Side-chain edits to a minibinder against a clostridial heptose bisphosphate phosphatase

The target, D,D-heptose 1,7-bisphosphate phosphatase from Clostridia, has the sequence: MQKAVFLDRDGVINDNKMPVNKPEDFIFFPWTFEAIKMLNNAGYPVFVVTNQGGIEMGHLTHEDLKNIHDQMLADFHRQNIFICDIAYCPHFQSKCECRKPAPGMLFKLAKKHHIDLKASYMVGDREVDMDAGRRAGCKTIKIGKPCKNADYTAKNLLDAAKIIISAS

The starting binder, a helical protein of 77 residues, has the sequence: DPDLDRLRSAATELFFLVRRDGPDSPAVRRQARRAFREMRRAYRRLGPAAERQFRVILFSFEVHLSRDLARELRRAL

In silico complex, binder last:
């Protein structure tokens, strides 16, 4: 079975100072491309798991999100860097199994792609990301301040990629 | 490595083709078969030293394909 890296989107891949409702709102961190390239080269397929409750709240549509993600993926592919799949949760207050801290998006991707979650990493900048990762059986890396369910702490995604490669 | 770069570019091309035509279109099937033949040739030249990079590239090809097509091409490797 394949080990992988699961990333939160906002605050990990892209700057999250402003809401991302259109492709032009999406600003990569300066280290994102190098970090994901390192993971790809080390033999880790990379996935995204993102809460997008703005859809339920009416701030954007599923189509808007698809346009954002199509542009993100195209920008990665132009540099021959691969995000293999994206799971998102459109819910905010509605009952669901997908919104982090629930592990549903991780389980869905792991089933679809035959991923060994216990050999995989979840990287996020919020406590809910760590909770979701832990509940799914992943090793967890918190970007920013440490928290209870983080196995590792990293300054940014590039630092997280270095931790993953070193632990392997 | 030029062979790995060509394979990565082939994965990129397949990504855009699937989004345009769907994962089961004749164009996608043709491109996927070509890319897998190229992958087999490159693997023979580079060998086990590139195994980790080949695995990610192979994964990137397969994830865009229908299950039946991916199974067909894996059997041919």
């Amino acid at each position: 079975m394949q080990k992988a890296v699961f990333l939160d989107r906002d605050g990990v891949i892209n700057d999250n100072k402003m809401p991302v409702n259109k492709p032009e709102d999406f600003i990569f961190f300066p280290w994102t491309f190098e970090a994901i390239k390192m993971l790809n080269n080390a033999g880790y397929p990379v996935f995204v798991v993102t809460n997008q409750g703005g859809i339920e709240m009416g701030h954007l549509t599923h189509e808007d999100l698809k346009n954002i993600h199509d542009q993100m993926l195209a920008d990665f592919h132009r540099q021959n860097i691969f995000i293999c799949d994206i799971a998102y949760c459109p819910h905010f207050q509605s009952k669901c199994e997908c919104r982090k801290p629930a592990p549903g998006m991780l389980f869905k991707l792991a089933k679809k792609h035959h991923i060994d979650l216990k050999a995989s990493y979840m990287v996020g900048d919020r406590e809910v990301d760590m909770d979701a990762g832990r509940r799914a059986g992943c090793k967890t890396i918190k970007i920013g301040k440490p928290c209870k369910n983080a196995d590792y702490t990293a300054k940014n995604l590039l630092d997280a990629a270095k931790i993953i490669i070193s632990a392997s | 490595d030029p062979d790995l770069d060509r394979l990565r570019s082939a994965a990129t091309e397949l990504f855009f083709l699937v989004r345009r035509d769907g994962p089961d279109s004749p164009a996608v099937r043709r491109q996927a078969r070509r890319a897998f033949r190229e992958m087999r040739r490159a693997y023979r030249r580079l060998g086990p030293a590139a195994e980790r990079q080949f695995r990610v590239i192979l994964f990137s090809f397969e994830v865009h394909l229908s299950r039946d097509l991916a199974r067909e091409l894996r059997r041919a490797l």

The site combines a helical face of the target, running from Asp70 to His77, with loops around Phe82, Cys84 and Pro45. The binder's first helix lies against that face and Phe82, while its third helix reaches from the target's Asn41 to His113. All structures and effects on binding described here are computed, and none is measured. Each design is made from, and compared with, the best one so far, called the parent.

The first design changes aspartate 5 to glutamate, phenylalanine 15 to valine and arginine 67 to isoleucine, and is predicted to be very harmful. No reliable bound arrangement emerges. In the parent, Phe15 rests on the target's Leu73 and His77, whereas Asp5 only grazes the target and Arg67 has no lasting partner. The lost ring is a plausible cause, though the edits cannot be separated.

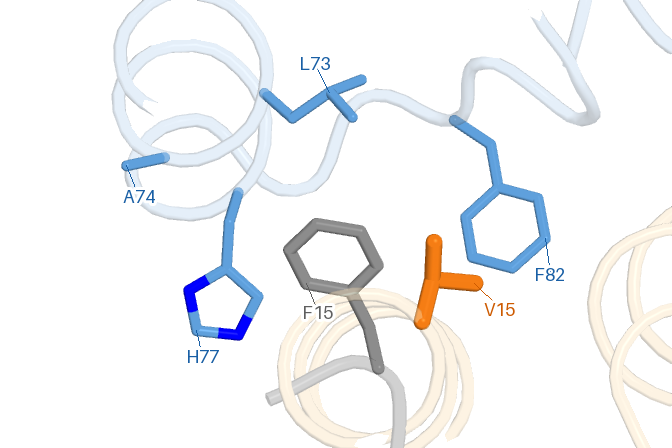
Phenylalanine 15 to valine beside the target's Leu73, Ala74, His77 and Phe82, with the old side chain gray, the new one orange and target residues blue. Only one of the repeated predictions is pictured each time, with dashes for its possible hydrogen bonds; the text follows the consensus of the predictions, so the two can differ.

Changing threefold-fewer surroundings aside, the next design carries one edit in the third helix, phenylalanine 59 to threonine, which is predicted to be helpful. The ring lies among the target's Gln2, Pro45, Phe47, Cys84 and His113, and threonine keeps only Cys84. The binder's Arg52 moves from the target's Ala42 to Gly43, and its Val63 leaves Cys84. These contacts do not explain the gain, although a smaller residue may let the helix settle more easily. This design becomes the parent.

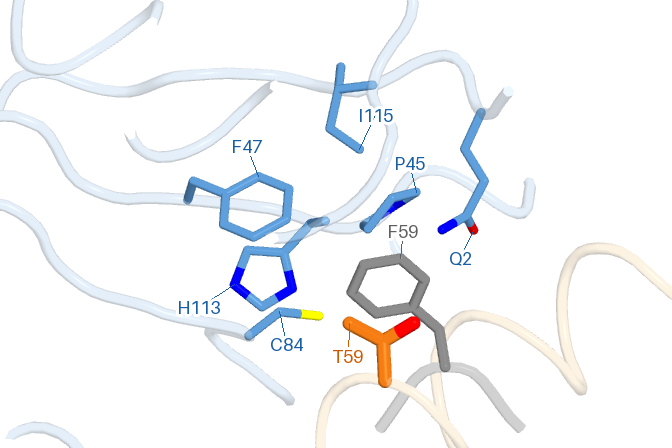
Phenylalanine 59 to threonine among the target's Gln2, Pro45, Phe47, Cys84 and His113.

With arginine 8 to alanine, phenylalanine 15 to valine and arginine 19 to lysine, the binder is far less likely to bind, by the model. Its placement becomes uncertain. Arg8 covers the target's Asn80 and Phe82 in the parent, and Phe15 covers Leu73, Ala74 and His77, so shortening both presumably strips surface from the first helix. Lysine retains the positive charge that Arg19 holds near the target's Arg78.

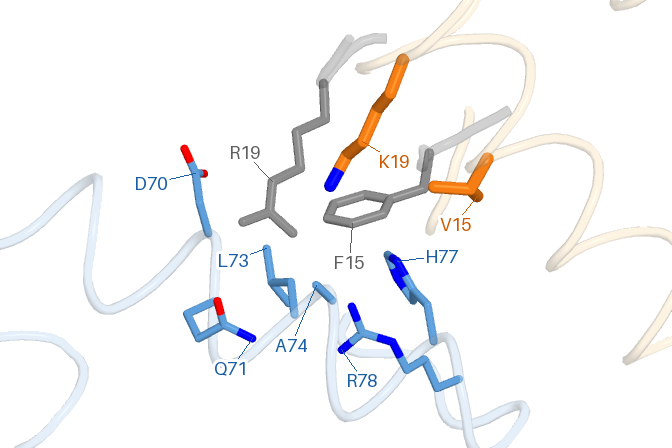
Phenylalanine 15 to valine and arginine 19 to lysine near the target's Asp70, Leu73, His77 and Arg78.

Serine 60 to valine, valine 63 to isoleucine and histidine 64 to arginine are together predicted to be strongly harmful. The original residues meet the target's Phe82, Asp85 and, faintly, His77, respectively. Every replacement is larger, so crowding may be why the binder finds no dependable position.

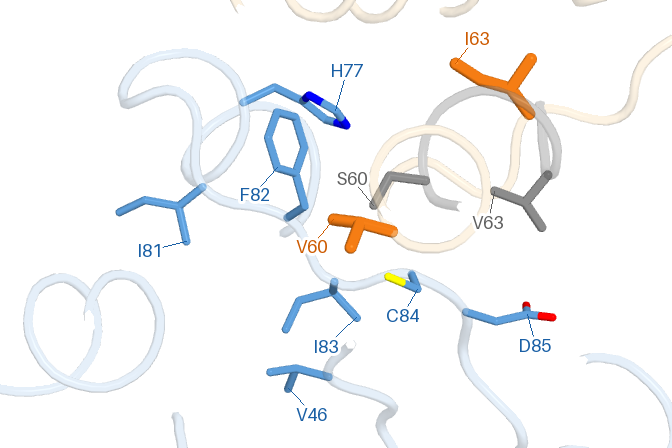
Serine 60 to valine and valine 63 to isoleucine, overlaid on the parent's pose, near the target's Phe82, Cys84 and Asp85.

A design with phenylalanine 16 to arginine alone is much less likely to bind, by the model, and yields no convincing complex. The parent's ring lies across the target's Ala74, His77 and Arg78. Arginine probably suits this patch poorly because it gives up a flat nonpolar surface and brings positive charge toward Arg78.

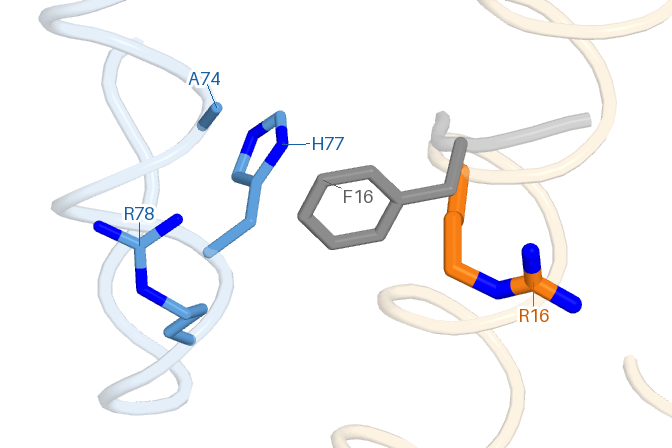
Phenylalanine 16 to arginine beside the target's Ala74, His77 and Arg78.

The pairing of arginine 8 to glutamate with serine 60 to proline is predicted to be highly harmful. Both original residues touch the target's Phe82, and without them the model cannot place the binder with confidence. A carboxylate is a poor cover for an aromatic ring, and proline interrupts a helix's backbone hydrogen bonds, so either edit could be responsible.

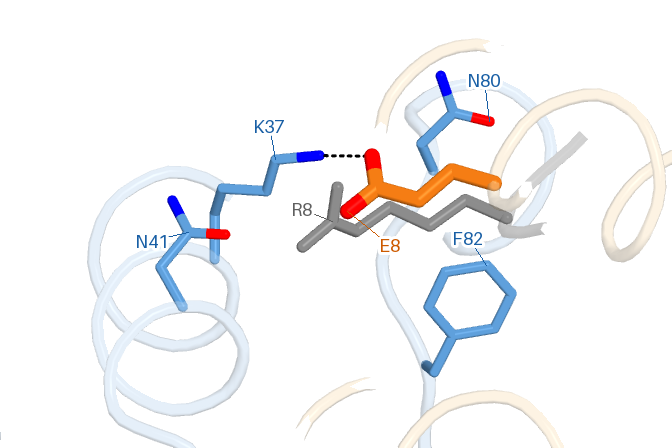
Arginine 8 to glutamate near the target's Lys37, Asn41, Asn80 and Phe82.

Next come alanine 11 to glutamate, phenylalanine 15 to leucine and phenylalanine 16 to tryptophan, which leave the binder far less likely to bind, by the model. No trustworthy pose remains. Ala11 sits against the target's Phe82, where a longer, charged side chain may not fit. The other edits reshape the surface facing the target's Leu73 to Arg78, and their share is unknown.

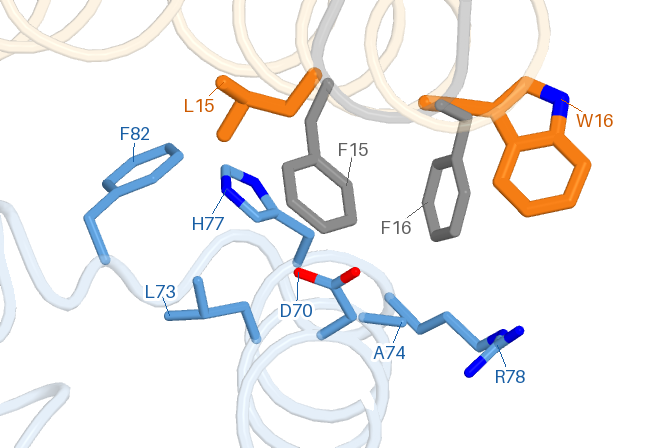
Phenylalanine 16 to tryptophan and phenylalanine 15 to leucine, overlaid on the parent's pose, near the target's Leu73, Ala74, His77 and Arg78.

On its own, arginine 19 to phenylalanine is predicted to be very harmful. The edit removes a like charge from beside the target's Arg78, which might seem favorable, yet the binder loses any well-defined placement. The parent's contacts do not account for this.

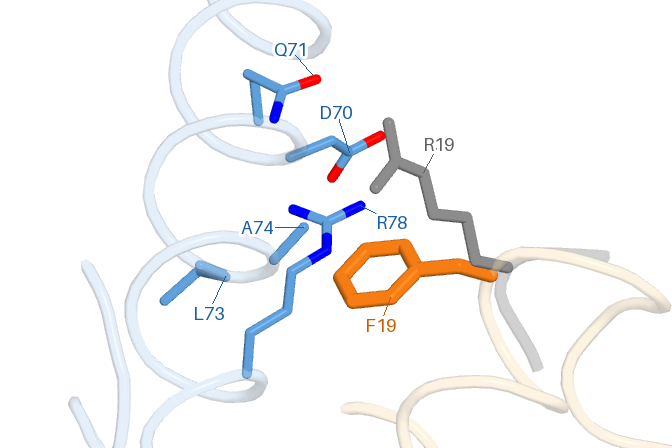
Arginine 19 to phenylalanine, overlaid on the parent's pose, near the target's Asp70, Leu73 and Arg78.

Phenylalanine 15 to glutamine makes the binder much less likely to bind, by the model. A polar amide replaces the ring that lies on the target's Leu73, Ala74 and His77, and no reliable complex forms. Because the edit stands alone, it suggests that this position needs a substantial nonpolar side chain.

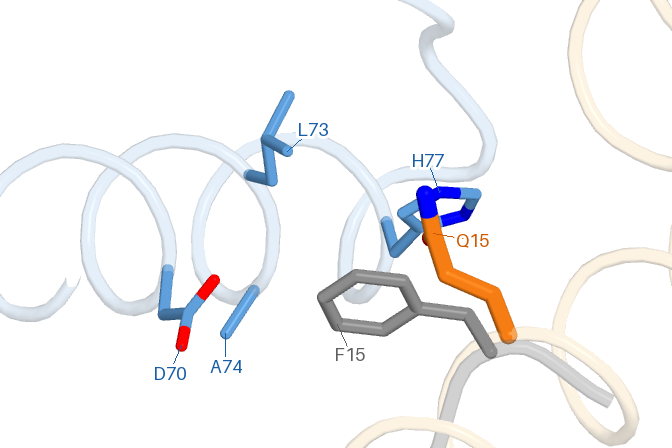
Phenylalanine 15 to glutamine, overlaid on the parent's pose, near the target's Asp70, Leu73, Ala74 and His77.

The combination of arginine 8 to phenylalanine, phenylalanine 15 to leucine and glutamine 53 to leucine is predicted to be helpful, and becomes the parent. The pose shifts. Phe8 keeps the target's Phe82 and exchanges Asn80 for Lys37 and Asn40, while Leu15 keeps Leu73 and reaches Ile83. Leu53 still touches the target's Asn41 but cannot hydrogen-bond to its backbone as glutamine does. The binder's Asp5 gains a salt bridge to the target's Lys37 and its Ser9 a hydrogen bond to His77, although Thr12 loses its bonds to His77 and Asn80. Ring against ring at Phe82 is an attractive explanation, but this design alone cannot assign the credit.

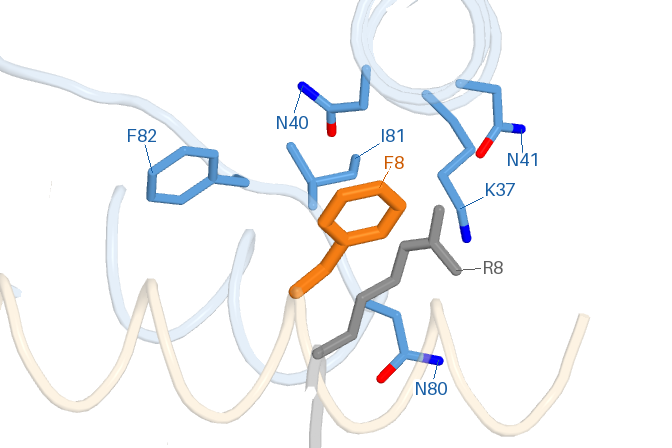
Arginine 8 to phenylalanine among the target's Lys37, Asn40, Asn80 and Phe82.

When alanine 11 to leucine, valine 63 to arginine and histidine 64 to leucine are combined, the binder is far less likely to bind, by the model. Its position is again unresolved. Leucine may crowd the target's Phe82, and arginine brings positive charge to where Val63 now meets the target's Lys112 and His113. Leu64, for its part, cannot reproduce histidine's hydrogen bond to the backbone of the target's Cys84.

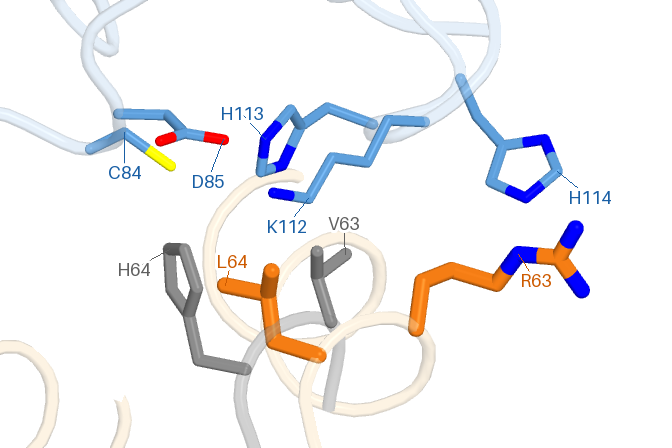
Valine 63 to arginine and histidine 64 to leucine near the target's Cys84, Asp85, Lys112 and His113.

Arginine 52 to lysine is predicted to be strongly harmful. Both side chains lie near the like charge of the target's Lys3, but only arginine hydrogen-bonds to the backbone of Ala42. Farther away, the binder's Ser9 and Thr12 lose touch with the target's Asn80 and Leu73. The edit may disturb how the whole binder sits, since the local change seems small for so large an effect.

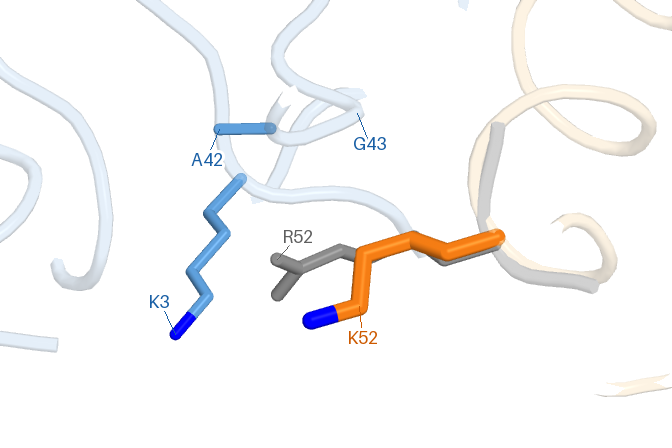
Arginine 52 to lysine beside the target's Lys3, Ala42 and Gly43.

The design bearing arginine 19 to tyrosine is much less likely to bind, by the model. In the present parent, Arg19 forms a salt bridge with the target's Asp70 and lies on Leu73. Tyrosine keeps Leu73 and hydrogen-bonds to Asp85, but gives up the charge pair, and the bridge from the binder's Asp5 to the target's Lys37 also disappears. With the phenylalanine result, this suggests that a ring cannot substitute for arginine's flexible, charged reach.

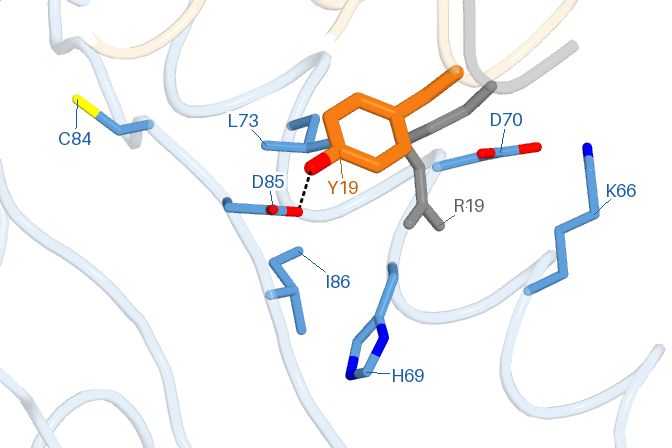
Arginine 19 to tyrosine near the target's Asp70, Leu73 and Asp85.

Aspartate 5 to alanine, threonine 12 to glycine and methionine 39 to leucine are jointly predicted to be very harmful. Ala5 cannot pair with the target's Lys37. Thr12 nestles against the target's Leu73, Phe76 and His77 and bonds to the backbone of Ile81, whereas glycine only brushes His77 and Phe82 and may loosen the helix. Position 39 has no persistent target contact either way, so the first two edits are the likelier causes.

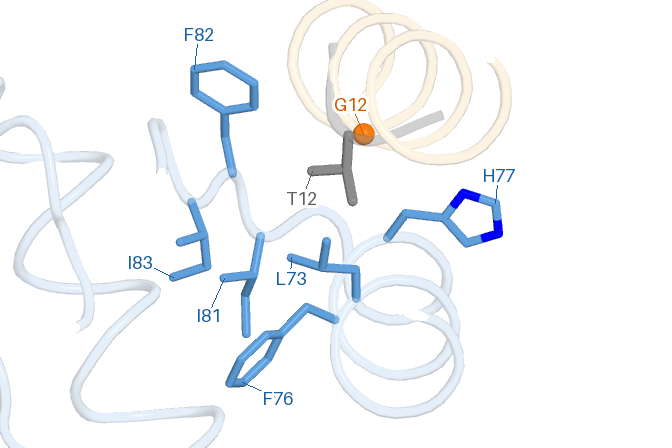
Threonine 12 to glycine among the target's Leu73, Phe76, His77 and Ile81.

With leucine 15 to phenylalanine and leucine 53 to glutamine, the binder is more likely to bind, by the model, and this design becomes the parent. The restored Phe15 spans the target's Leu73, Cys84, Asp85 and Ile86, and Gln53 recovers its bond to the Asn41 backbone. Either may contribute. The binder's Ser9 and Arg19 gain bonds to the target's backbone at His77 and Lys66. Its Arg52 loses the bond to the target's Ala42, which therefore appears dispensable.

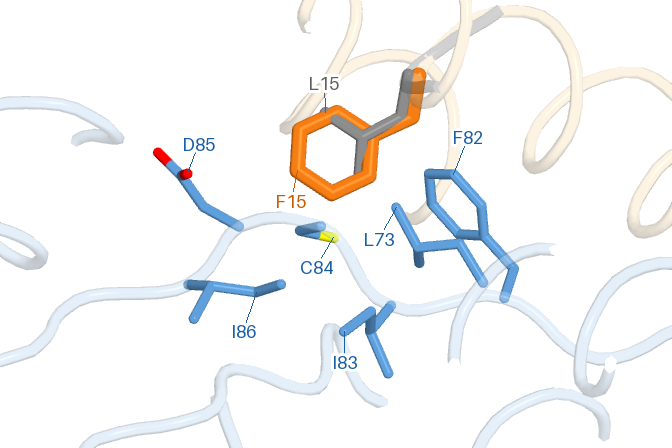
Leucine 15 to phenylalanine near the target's Leu73, Cys84, Asp85 and Ile86.

Phenylalanine 8 to arginine with glutamate 13 to alanine is predicted to be highly harmful. Arginine exchanges the ring's contacts with the target's Asn40 and Ile81 for Asn80 and a hydrogen bond to Asn41, while keeping Phe82. Position 13 loses only a glancing contact with the target's His77. The pose shifts, and the binder's Asp5 parts from the target's Lys37, suggesting that Phe8 helps hold the first helix in register.

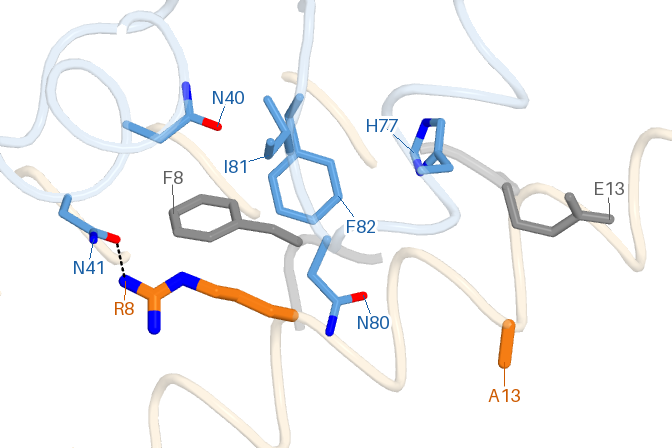
Phenylalanine 8 to arginine and glutamate 13 to alanine near the target's Asn40, Asn41, His77 and Phe82.

The best design overall is the one that restores Phe15 and Gln53, with the sequence: DPDLDRLFSAATELFFLVRRDGPDSPAVRRQARRAFREMRRAYRRLGPAAERQFRVILTSFEVHLSRDLARELRRAL

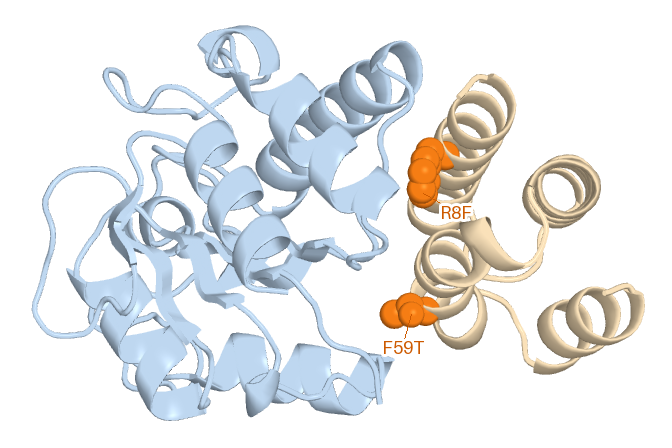
The final complex, with the target pale blue, the binder pale orange and side chains that differ from the start as orange spheres.

This design has a confidently modelled interface and is far more likely to bind than the start, by the model. It differs only by phenylalanine 59 to threonine and arginine 8 to phenylalanine. Since it also surpasses the earlier parent carrying Thr59 alone, Phe8 can be credited with a predicted gain of its own.

The predictions favor a binder that surrounds the target's Phe82 with an aromatic ring at position 8, a small Ala11 and Ser60, and the nonpolar Val56 and Ile57. They favor a large hydrophobic residue at position 15 against the target's Leu73, with phenylalanine in the best design and leucine tolerated in one setting, and they retain Phe16 beside it. At position 59, near the target's Pro45, threonine is preferred to phenylalanine. Around this core, the binder's Asp5 and Arg19 pair with the target's Lys37 and Asp70, while Ser9, Thr12, Gln53, Ser60 and His64 hydrogen-bond to exposed target backbone.

Single edits argue against glutamine at binder position 15, arginine at 16, phenylalanine or tyrosine at 19 and lysine at 52. Combined edits argue, less certainly, against added bulk at 11, 60 and 63, proline at 60, glycine at 12 and the loss of the charge at 5.